Designing a minibinder against a Selenomonas single-stranded DNA-binding protein

A tryptophan, with its broad indole ring, marks the site on our target, the single-stranded DNA-binding protein from Selenomonas. The site consists mostly of β strands and the loops beside them, and the binder is a helical protein of 90 residues. All structures and binding outcomes here are computed, not measured.

Target sequence: MNVVSLSGRVAQEIKLYKTSNDNHVITINLAVKSDYFKEGEEPKTEFIPVTVWGKLAENCAAHLVKGQLIEIEGRLQRRSYEKDGERCYVTDAIAEKVHFLSKPARKEEASDDKGSKKSKAKKSA

Starting binder: QELLTDPDVPILMAAQNLEFALEAAGKSHLRFSPDMSVAEMNRLADLAAQSPEPGGRSMARFHAGELKAELRSARGRRRVRRVARRMAAQ

Here is the predicted structure of the unmutated complex.
């Protein structure tokens, strides 16, 4: 069994690429916060490249935006290259399902736009 | 269904992730171009691989090595330029 599930935010603009076999592919750089962290420290963010192909890739390219929170379900795939007689390895995630969760919020400034700096109450003091 | 039988796909992944590393390092004006020489592409890949990622080995180092290995042959250089051209056209 080869299964991976990841959730995170799309870290860069999605660009649709058409292969020589007329199949569509995208690479999503997924910003994933580590579940492991010490109290008082921020979780580390890992950038995991996720490959999507076919009709799913077309749908992702049409709808995903940078900052979008998503969850992927898929599998791991290993690839390598040779450098100076040594083999270097990496593990890629290949998405088979993509769930769109939330779009980027406009309120990253932390000041709410509905925060009522309510008119100052008049005090008789 | 063999997703990654197209040899362009690993190169596309590498180039896009190297550009992401450059963007994260504040060098978003540096991008792969089909007009770049091999030396310029190698230098850009090395620059991207210097991304300061705490907590482990940088994926950018792998992607840089993968791209540079492709640039060692005439067929690989042609593939990299094709990918760069298609990236620029999108």
């Amino acid at each position: 069994m080869n299964v991976v599930s990841l959730s995170g935010r799309v870290a860069q603009e999605i660009k649709l690429y058409k292969t020589s076999n007329d199949n569509h592919v995208i690479t999503i750089n997924l910003a994933v916060k580590s579940d492991y962290f010490k109290e008082g420290e921020e979780p580390k963010t890992e950038f995991i490249p996720v490959t999507v192909w076919g009709k799913l890739a077309e749908n992702c390219a049409a709808h995903l935006v940078k900052g979008q929170l998503i969850e992927i379900e898929g599998r791991l795939q290993r690839r390598s290259y040779e450098k100076d007689g040594e083999r270097c390895y990496v593990t890629d995630a290949i998405a088979e399902k993509v769930h769109f969760l939330s779009k980027p919020a406009r309120k990253e400034e932390a000041s709410d736009d509905k925060g009522s700096k309510k008119s100052k109450a008049k005090k008789s003091a | 269904q063999e997703l990654l039988t197209d040899p362009d796909v690993p190169i596309l992944m590498a180039a896009q992730n190297l550009e992401f590393a450059l963007e994260a390092a504040g060098k978003s004006h540096l991008r792969f171009s089909p007009d770049m020489s091999v030396a310029e592409m190698n230098r850009l890949a090395d620059l991207a691989a210097q991304s300061p990622e705490p907590g482990g080995r940088s994926m950018a180092r792998f992607h840089a090595g993968e791209l540079k290995a492709e640039l060692r042959s005439a067929r690989g250089r042609r593939r990299v330029r094709r990918v760069a051209r298609r990236m620029a056209a999108q």

Each design is compared with its parent, the best binder up to that point. Substitutions are always in the binder.

Design 1. Swap in Pro7Glu and the binder is predicted to bind far more strongly. Neither residue at this position in helix 1 makes steady contact with the target, but the pose shifts. Binder Leu4 now lies against target Tyr17 and Thr19 and forms a backbone hydrogen bond with Ser20, while some contacts along helix 1 disappear. Removing a rigid proline may let the N-terminal segment settle differently. This design becomes the parent.

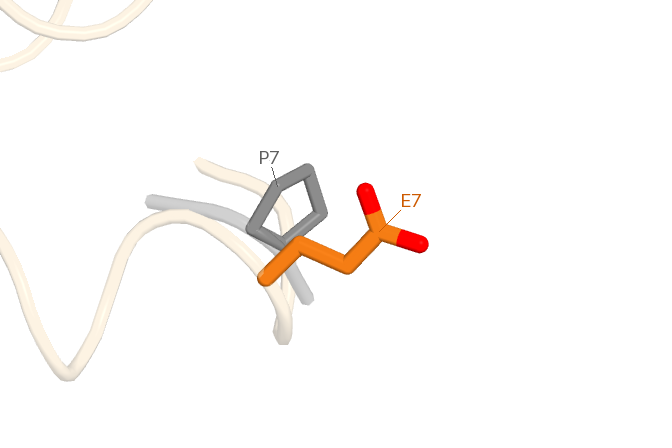
Pro7Glu, with the old side chain gray and the new one orange; target residues, blue in the close-ups, are too distant to be drawn here. In every panel, a dashed line is a polar contact in that particular model; the text goes by what most predictions agree on, which may be fewer bonds.

Design 2. Swapping in Pro10Tyr should leave the binder about as good as its parent. Proline in helix 1 only grazes target Arg79, whereas tyrosine rests against it. Elsewhere, binder Leu4 loses target Thr19, so gain and loss may cancel. The parent stays.

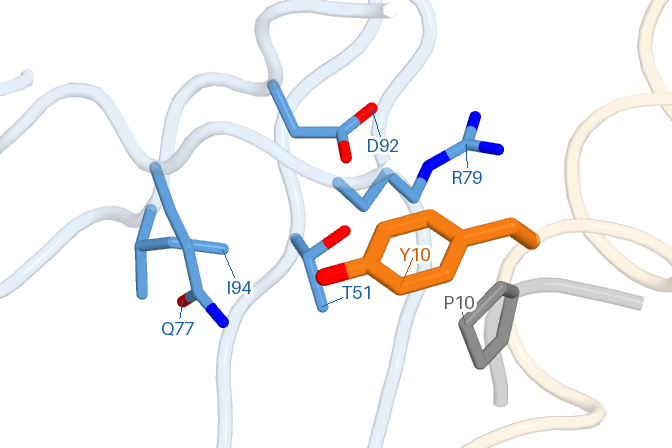
Pro10Tyr with target Thr51, Gln77, Arg79, Asp92 and Ile94.

Design 3. For Phe62Ala/Glu66Lys, predicted affinity falls far below the parent's. In helix 3, Phe62 packs against target Tyr81 and Val90, which alanine scarcely reaches. Lysine at 66 still touches Tyr81 but cannot replace glutamate's salt bridge to target Arg79. Lost hydrophobic surface and reversed charge are both plausible causes, and this pair cannot separate them. Neither is kept.

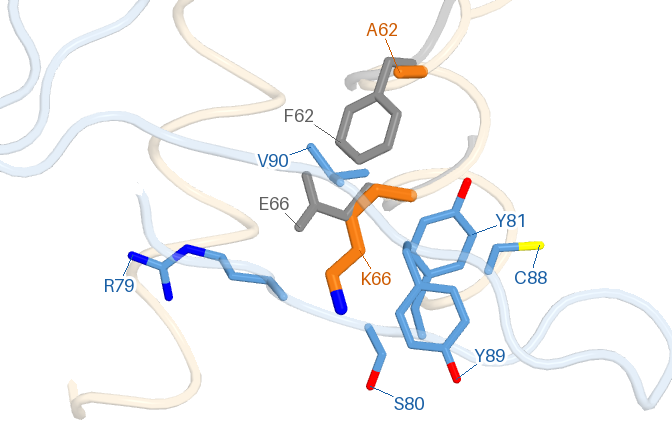
Phe62Ala/Glu66Lys with target Arg79, Tyr81, Val90 and their neighbours.

Design 4. All told, the Met59Asn variant is expected to bind much more weakly. Methionine in helix 3 lies against target Phe47, while asparagine hydrogen-bonds to that residue's backbone instead. A polar group must shed water to make such a bond, which probably makes it a poor trade for nonpolar packing. Met59 stays.

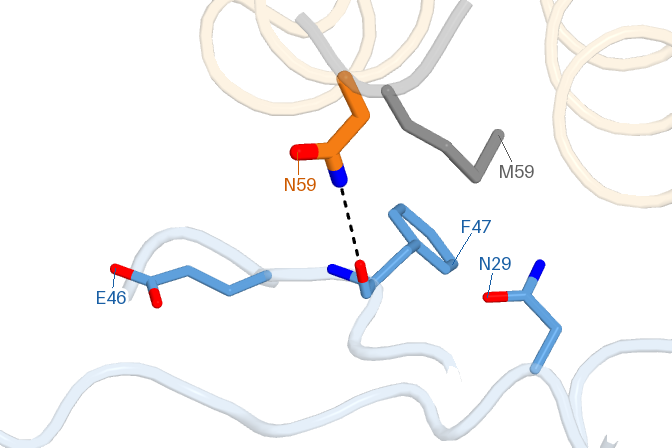
Met59Asn with target Asn29, Glu46 and Phe47.

Design 5. According to the structural model, Leu4His/Met87Ile sharply decreases binding. Histidine in the N-terminal loop keeps a backbone hydrogen bond to target Ser20 but gives up leucine's packing on Tyr17 and Thr19. Position 87, in helix 4, hardly reaches target Tyr17 with either side chain. The contacts cast suspicion on the more polar histidine, though it is not tested alone. Both are dropped.

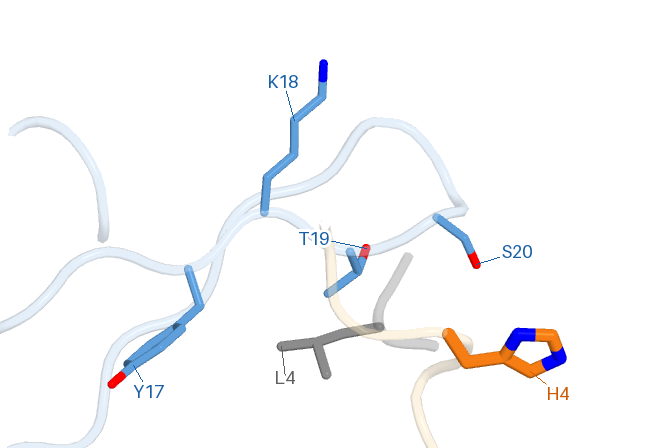
Leu4His with target Tyr17, Lys18, Thr19 and Ser20.

Design 6. Pro54Glu is likely to benefit binding. Neither side chain at this helix 3 position holds a steady contact. Binder Met59 moves from target Phe47 to Pro49 and Val90, binder Arg86 gains target Tyr17, and binder Leu4 loses target Thr19. The effect appears indirect, perhaps because the helix adjusts without its proline. This is the new parent.

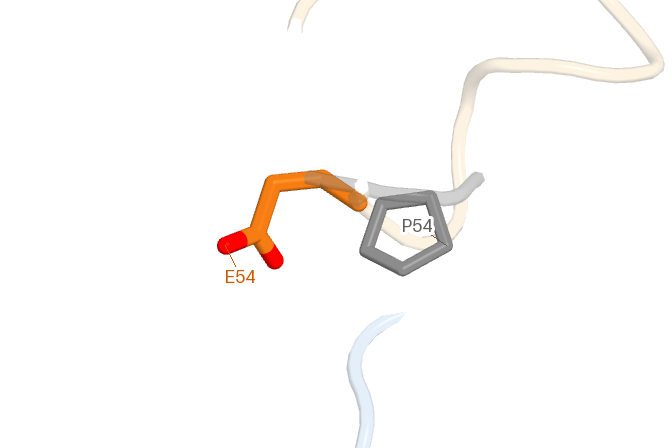
Pro54Glu, with no target residue near enough to draw.

Design 7. Swap in Met13Leu and the modelled binder ends up far weaker. Both side chains reach from helix 1 to target Thr27 and Pro49, and the only loss is distant, between binder Gln90 and target Lys15. These contacts hardly explain so large a drop. Unbranched, flexible methionine may simply fit better, and it is retained.

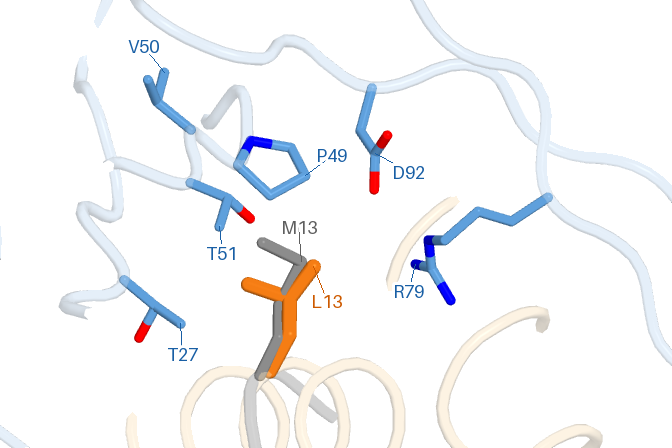
Met13Leu with target Thr27, Pro49 and surrounding residues.

Design 8. Swapping in Phe20Leu/His63Trp leaves a much weaker binder in the prediction. Phe20, in helix 1, spans target Ala11, Gln12 and Phe47, but leucine retains only Gln12. Tryptophan in helix 3 packs on target Pro49, which histidine only brushes, while neighbouring binder Phe62 loses target Cys88 and Tyr89. Either the missing ring at 20 or the added bulk at 63 could be responsible. The parent stands.

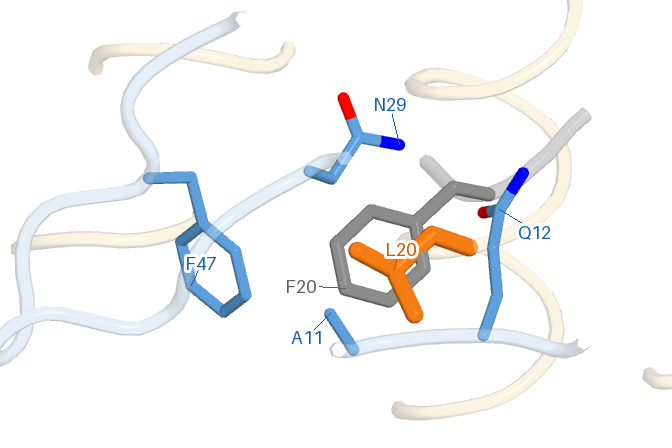
Phe20Leu with target Ala11, Gln12, Asn29 and Phe47.

Design 9. With Leu4Tyr, computed affinity declines steeply. Tyrosine keeps leucine's contacts with target Tyr17 and Ser20, adding packing on Thr19 and a backbone hydrogen bond to Lys18. However, binder Asp6, Val9 and Pro10 lose target Trp53, Val25 and Arg79, respectively. The large ring seems to win local contacts by unseating the start of helix 1. It is not kept.

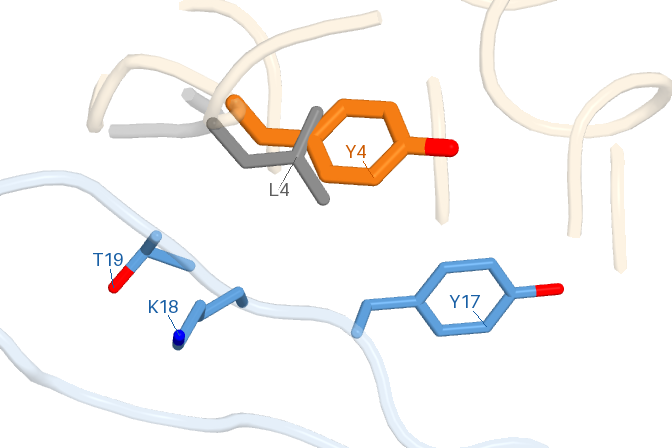
Leu4Tyr with target Tyr17, Lys18 and Thr19.

Design 10. All told, the Gly56Leu variant is predicted to bind much like its parent. Leucine in helix 3 packs on target Phe47, which glycine barely approaches, and binder Glu54 gains a salt bridge to target Lys44. Possibly offsetting this, binder Met59 loses target Pro49 and Val90, and binder Arg86 loses target Tyr17. The parent is unchanged.

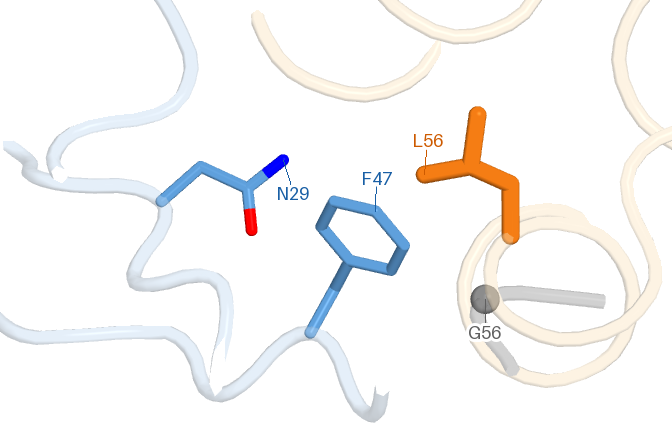
Gly56Leu with target Asn29 and Phe47.

Design 11. According to the model, Leu4Ile/Gly56Ile increases binding. Ile4 preserves the backbone bond to target Ser20 and packs on Thr19 in place of Tyr17. Ile56 reaches target Phe47, and binder Met59 returns there from Pro49 and Val90. Compact hydrophobic side chains appear to suit these spots, but neither substitution can claim the credit alone, especially as leucine at 56 also reaches Phe47 without benefit. Both enter the new parent.

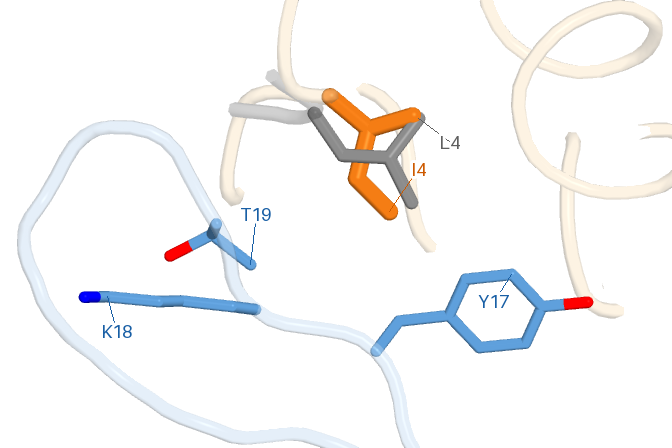
Leu4Ile with target Tyr17, Lys18 and Thr19.

Design 12. Asp6Ser is likely neutral for binding. Aspartate in helix 1 hydrogen-bonds to target Thr19 and Asn21 and touches Trp53; serine keeps only the Trp53 contact. Those hydrogen bonds seem to add little, perhaps because water can satisfy the same groups. Asp6 remains.

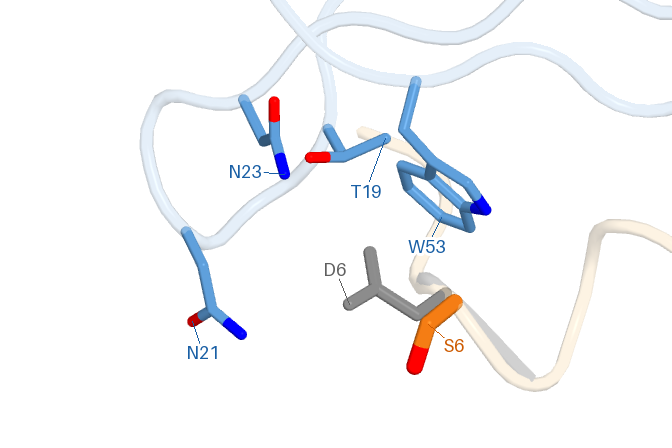
Asp6Ser with target Thr19, Asn21, Asn23 and Trp53.

Design 13. Swap in Asn17Glu/Glu66Lys and predicted binding weakens. Glutamate in helix 1 adds a hydrogen bond to target Asn29, which asparagine only packs against. Lysine at 66 replaces the salt bridge with a positive charge close to target Arg79, and binder Phe62 and Ala69 both lose target Tyr81. Repulsion is a reasonable suspect, although Glu17 is not tested separately. The pair is discarded.

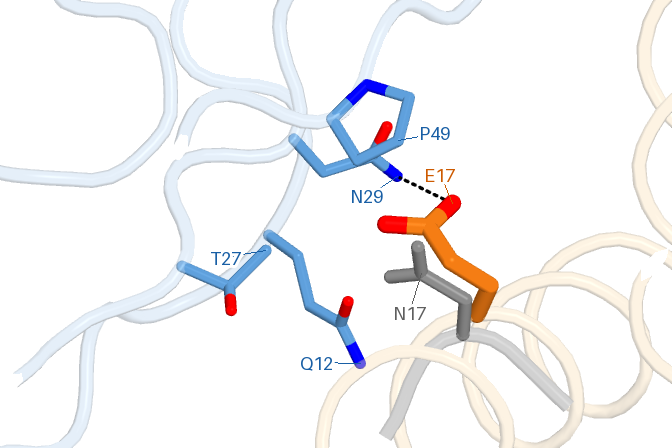
Asn17Glu with target Gln12, Thr27, Asn29 and Pro49.

Design 14. Swapping in Gln90Ser should give a roughly equal binder. The C-terminal glutamine touches target Lys15 and Tyr17 and hydrogen-bonds to the Leu16 backbone. Serine contacts only Tyr17, through packing and a hydrogen bond. This chain end appears tolerant, and the parent keeps Gln90.

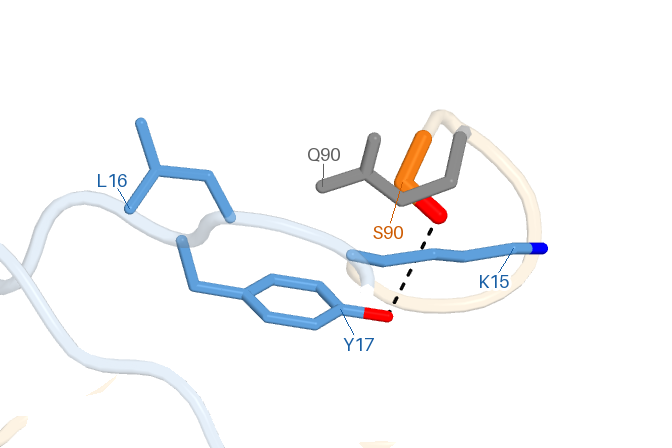
Gln90Ser with target Lys15, Leu16 and Tyr17.

Design 15. For Met13Leu, now in the parent carrying Ile4 and Ile56, predicted affinity declines. Leucine again touches target Thr27 and Pro49 just as methionine does, so the contacts offer no explanation. The drop is smaller than in design 7, but its recurrence supports a preference for methionine's shape. Met13 stays.

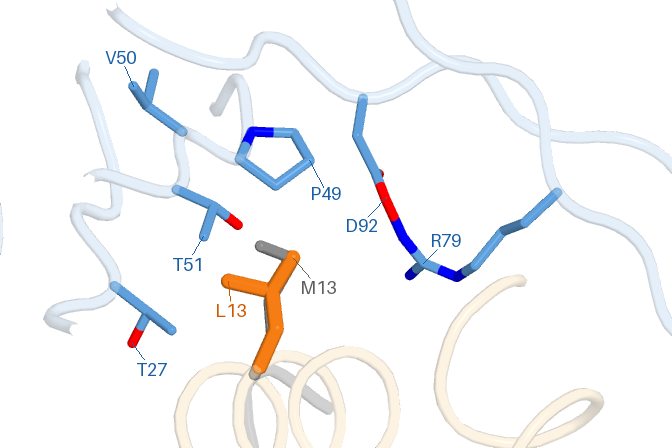
Met13Leu in this parent, with target Thr27, Pro49 and surrounding residues.

Design 16. All told, the Glu66Asp variant is expected to bind more weakly. Aspartate preserves the salt bridge to target Arg79 but, being one methylene shorter, no longer packs on Tyr81. Charge alone therefore seems insufficient. With the lysine variants, this suggests that the position needs both length and negative charge. Glu66 is retained.

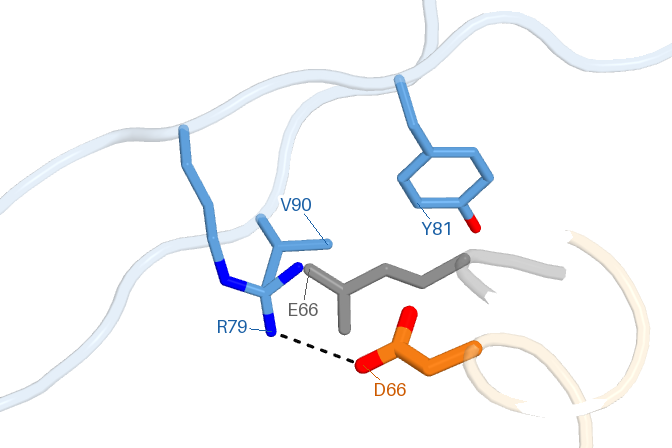
Glu66Asp with target Arg79, Tyr81 and Val90.

Design 17. According to the structural model, Met59Trp decreases binding. Tryptophan keeps methionine's contact with target Phe47 and extends to Asn29, while binder Asn17 loses its own contact with Asn29. The indole may crowd that neighbour. Since asparagine also fares poorly at 59, the position seems to favor a flexible nonpolar chain of moderate size. The parent stays.

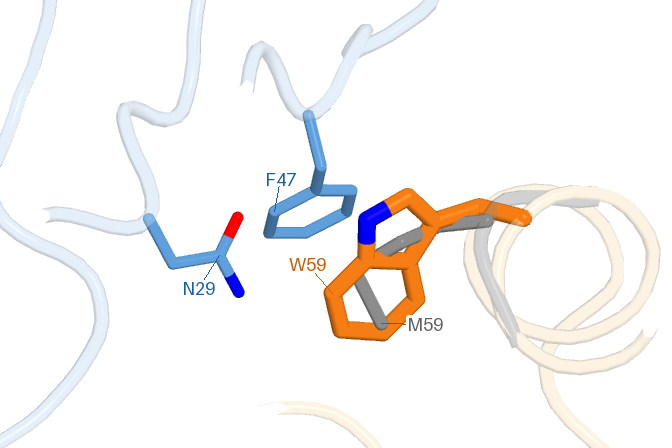
Met59Trp with target Asn29 and Phe47.

Design 18. Gln90Met is likely to make little difference to binding. Methionine keeps the packing on target Lys15 and Tyr17 but lacks glutamine's hydrogen bond to the Leu16 backbone. As with serine, that bond appears dispensable. The substitution is not adopted.

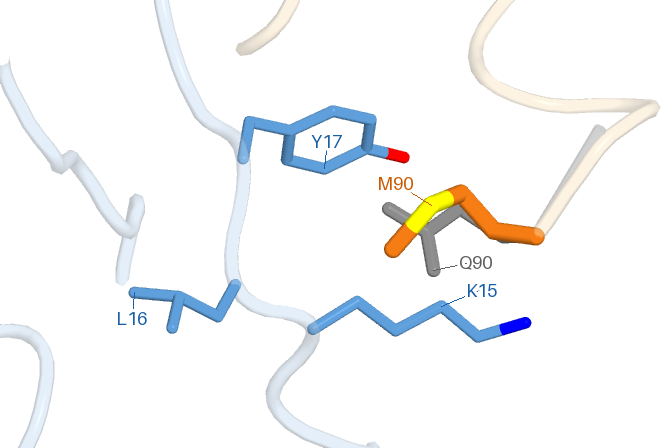
Gln90Met with target Lys15, Leu16 and Tyr17.

The best binder overall is design 11, which carries Leu4Ile/Pro7Glu/Pro54Glu/Gly56Ile. It is predicted to bind far better than the starting design, and its interface is modelled with confidence.

Final binder: QELITDEDVPILMAAQNLEFALEAAGKSHLRFSPDMSVAEMNRLADLAAQSPEEGIRSMARFHAGELKAELRSARGRRRVRRVARRMAAQ

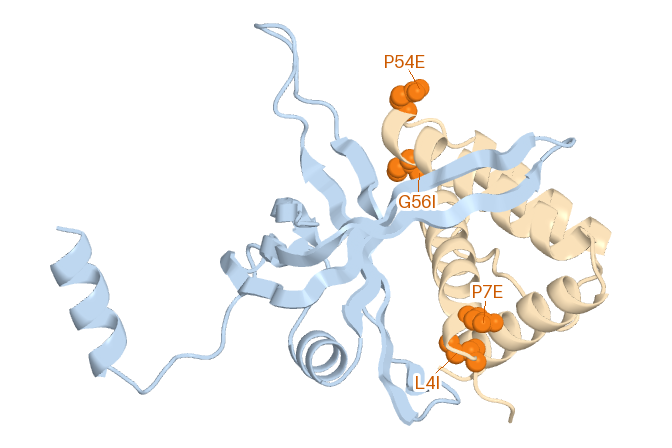
The final complex, with the target pale blue, the binder pale orange and the side chains that differ from the start as orange spheres.

What does this target want? The predictions favor nonpolar side chains of well-matched shape across its strands. Binder Met13 covers target Thr27 and Pro49, while binder Phe20, Ile56 and Met59 gather around target Phe47. Binder Phe62 meets target Tyr81 and Val90, and Glu66 beside it supplies both a charge for target Arg79 and the reach to pack on Tyr81. The evidence is most direct for Met13, Met59 and Glu66, each replaced on its own; the case for aromatic rings at 20 and 62 rests on paired substitutions.

At the binder's N-terminus, the models favor an aliphatic residue at 4, with its backbone bonded to target Ser20 and binder residues 6 and 9 resting on target Trp53. They also favor glutamate over proline at binder positions 7 and 54, although neither makes steady contact. Binder positions 6, 10 and 90 tolerate the changes tried. The predictions argue against leucine at 13, a small polar or very bulky residue at 59, a shorter or positive side chain at 66, and a ring at 4, even one that makes new contacts.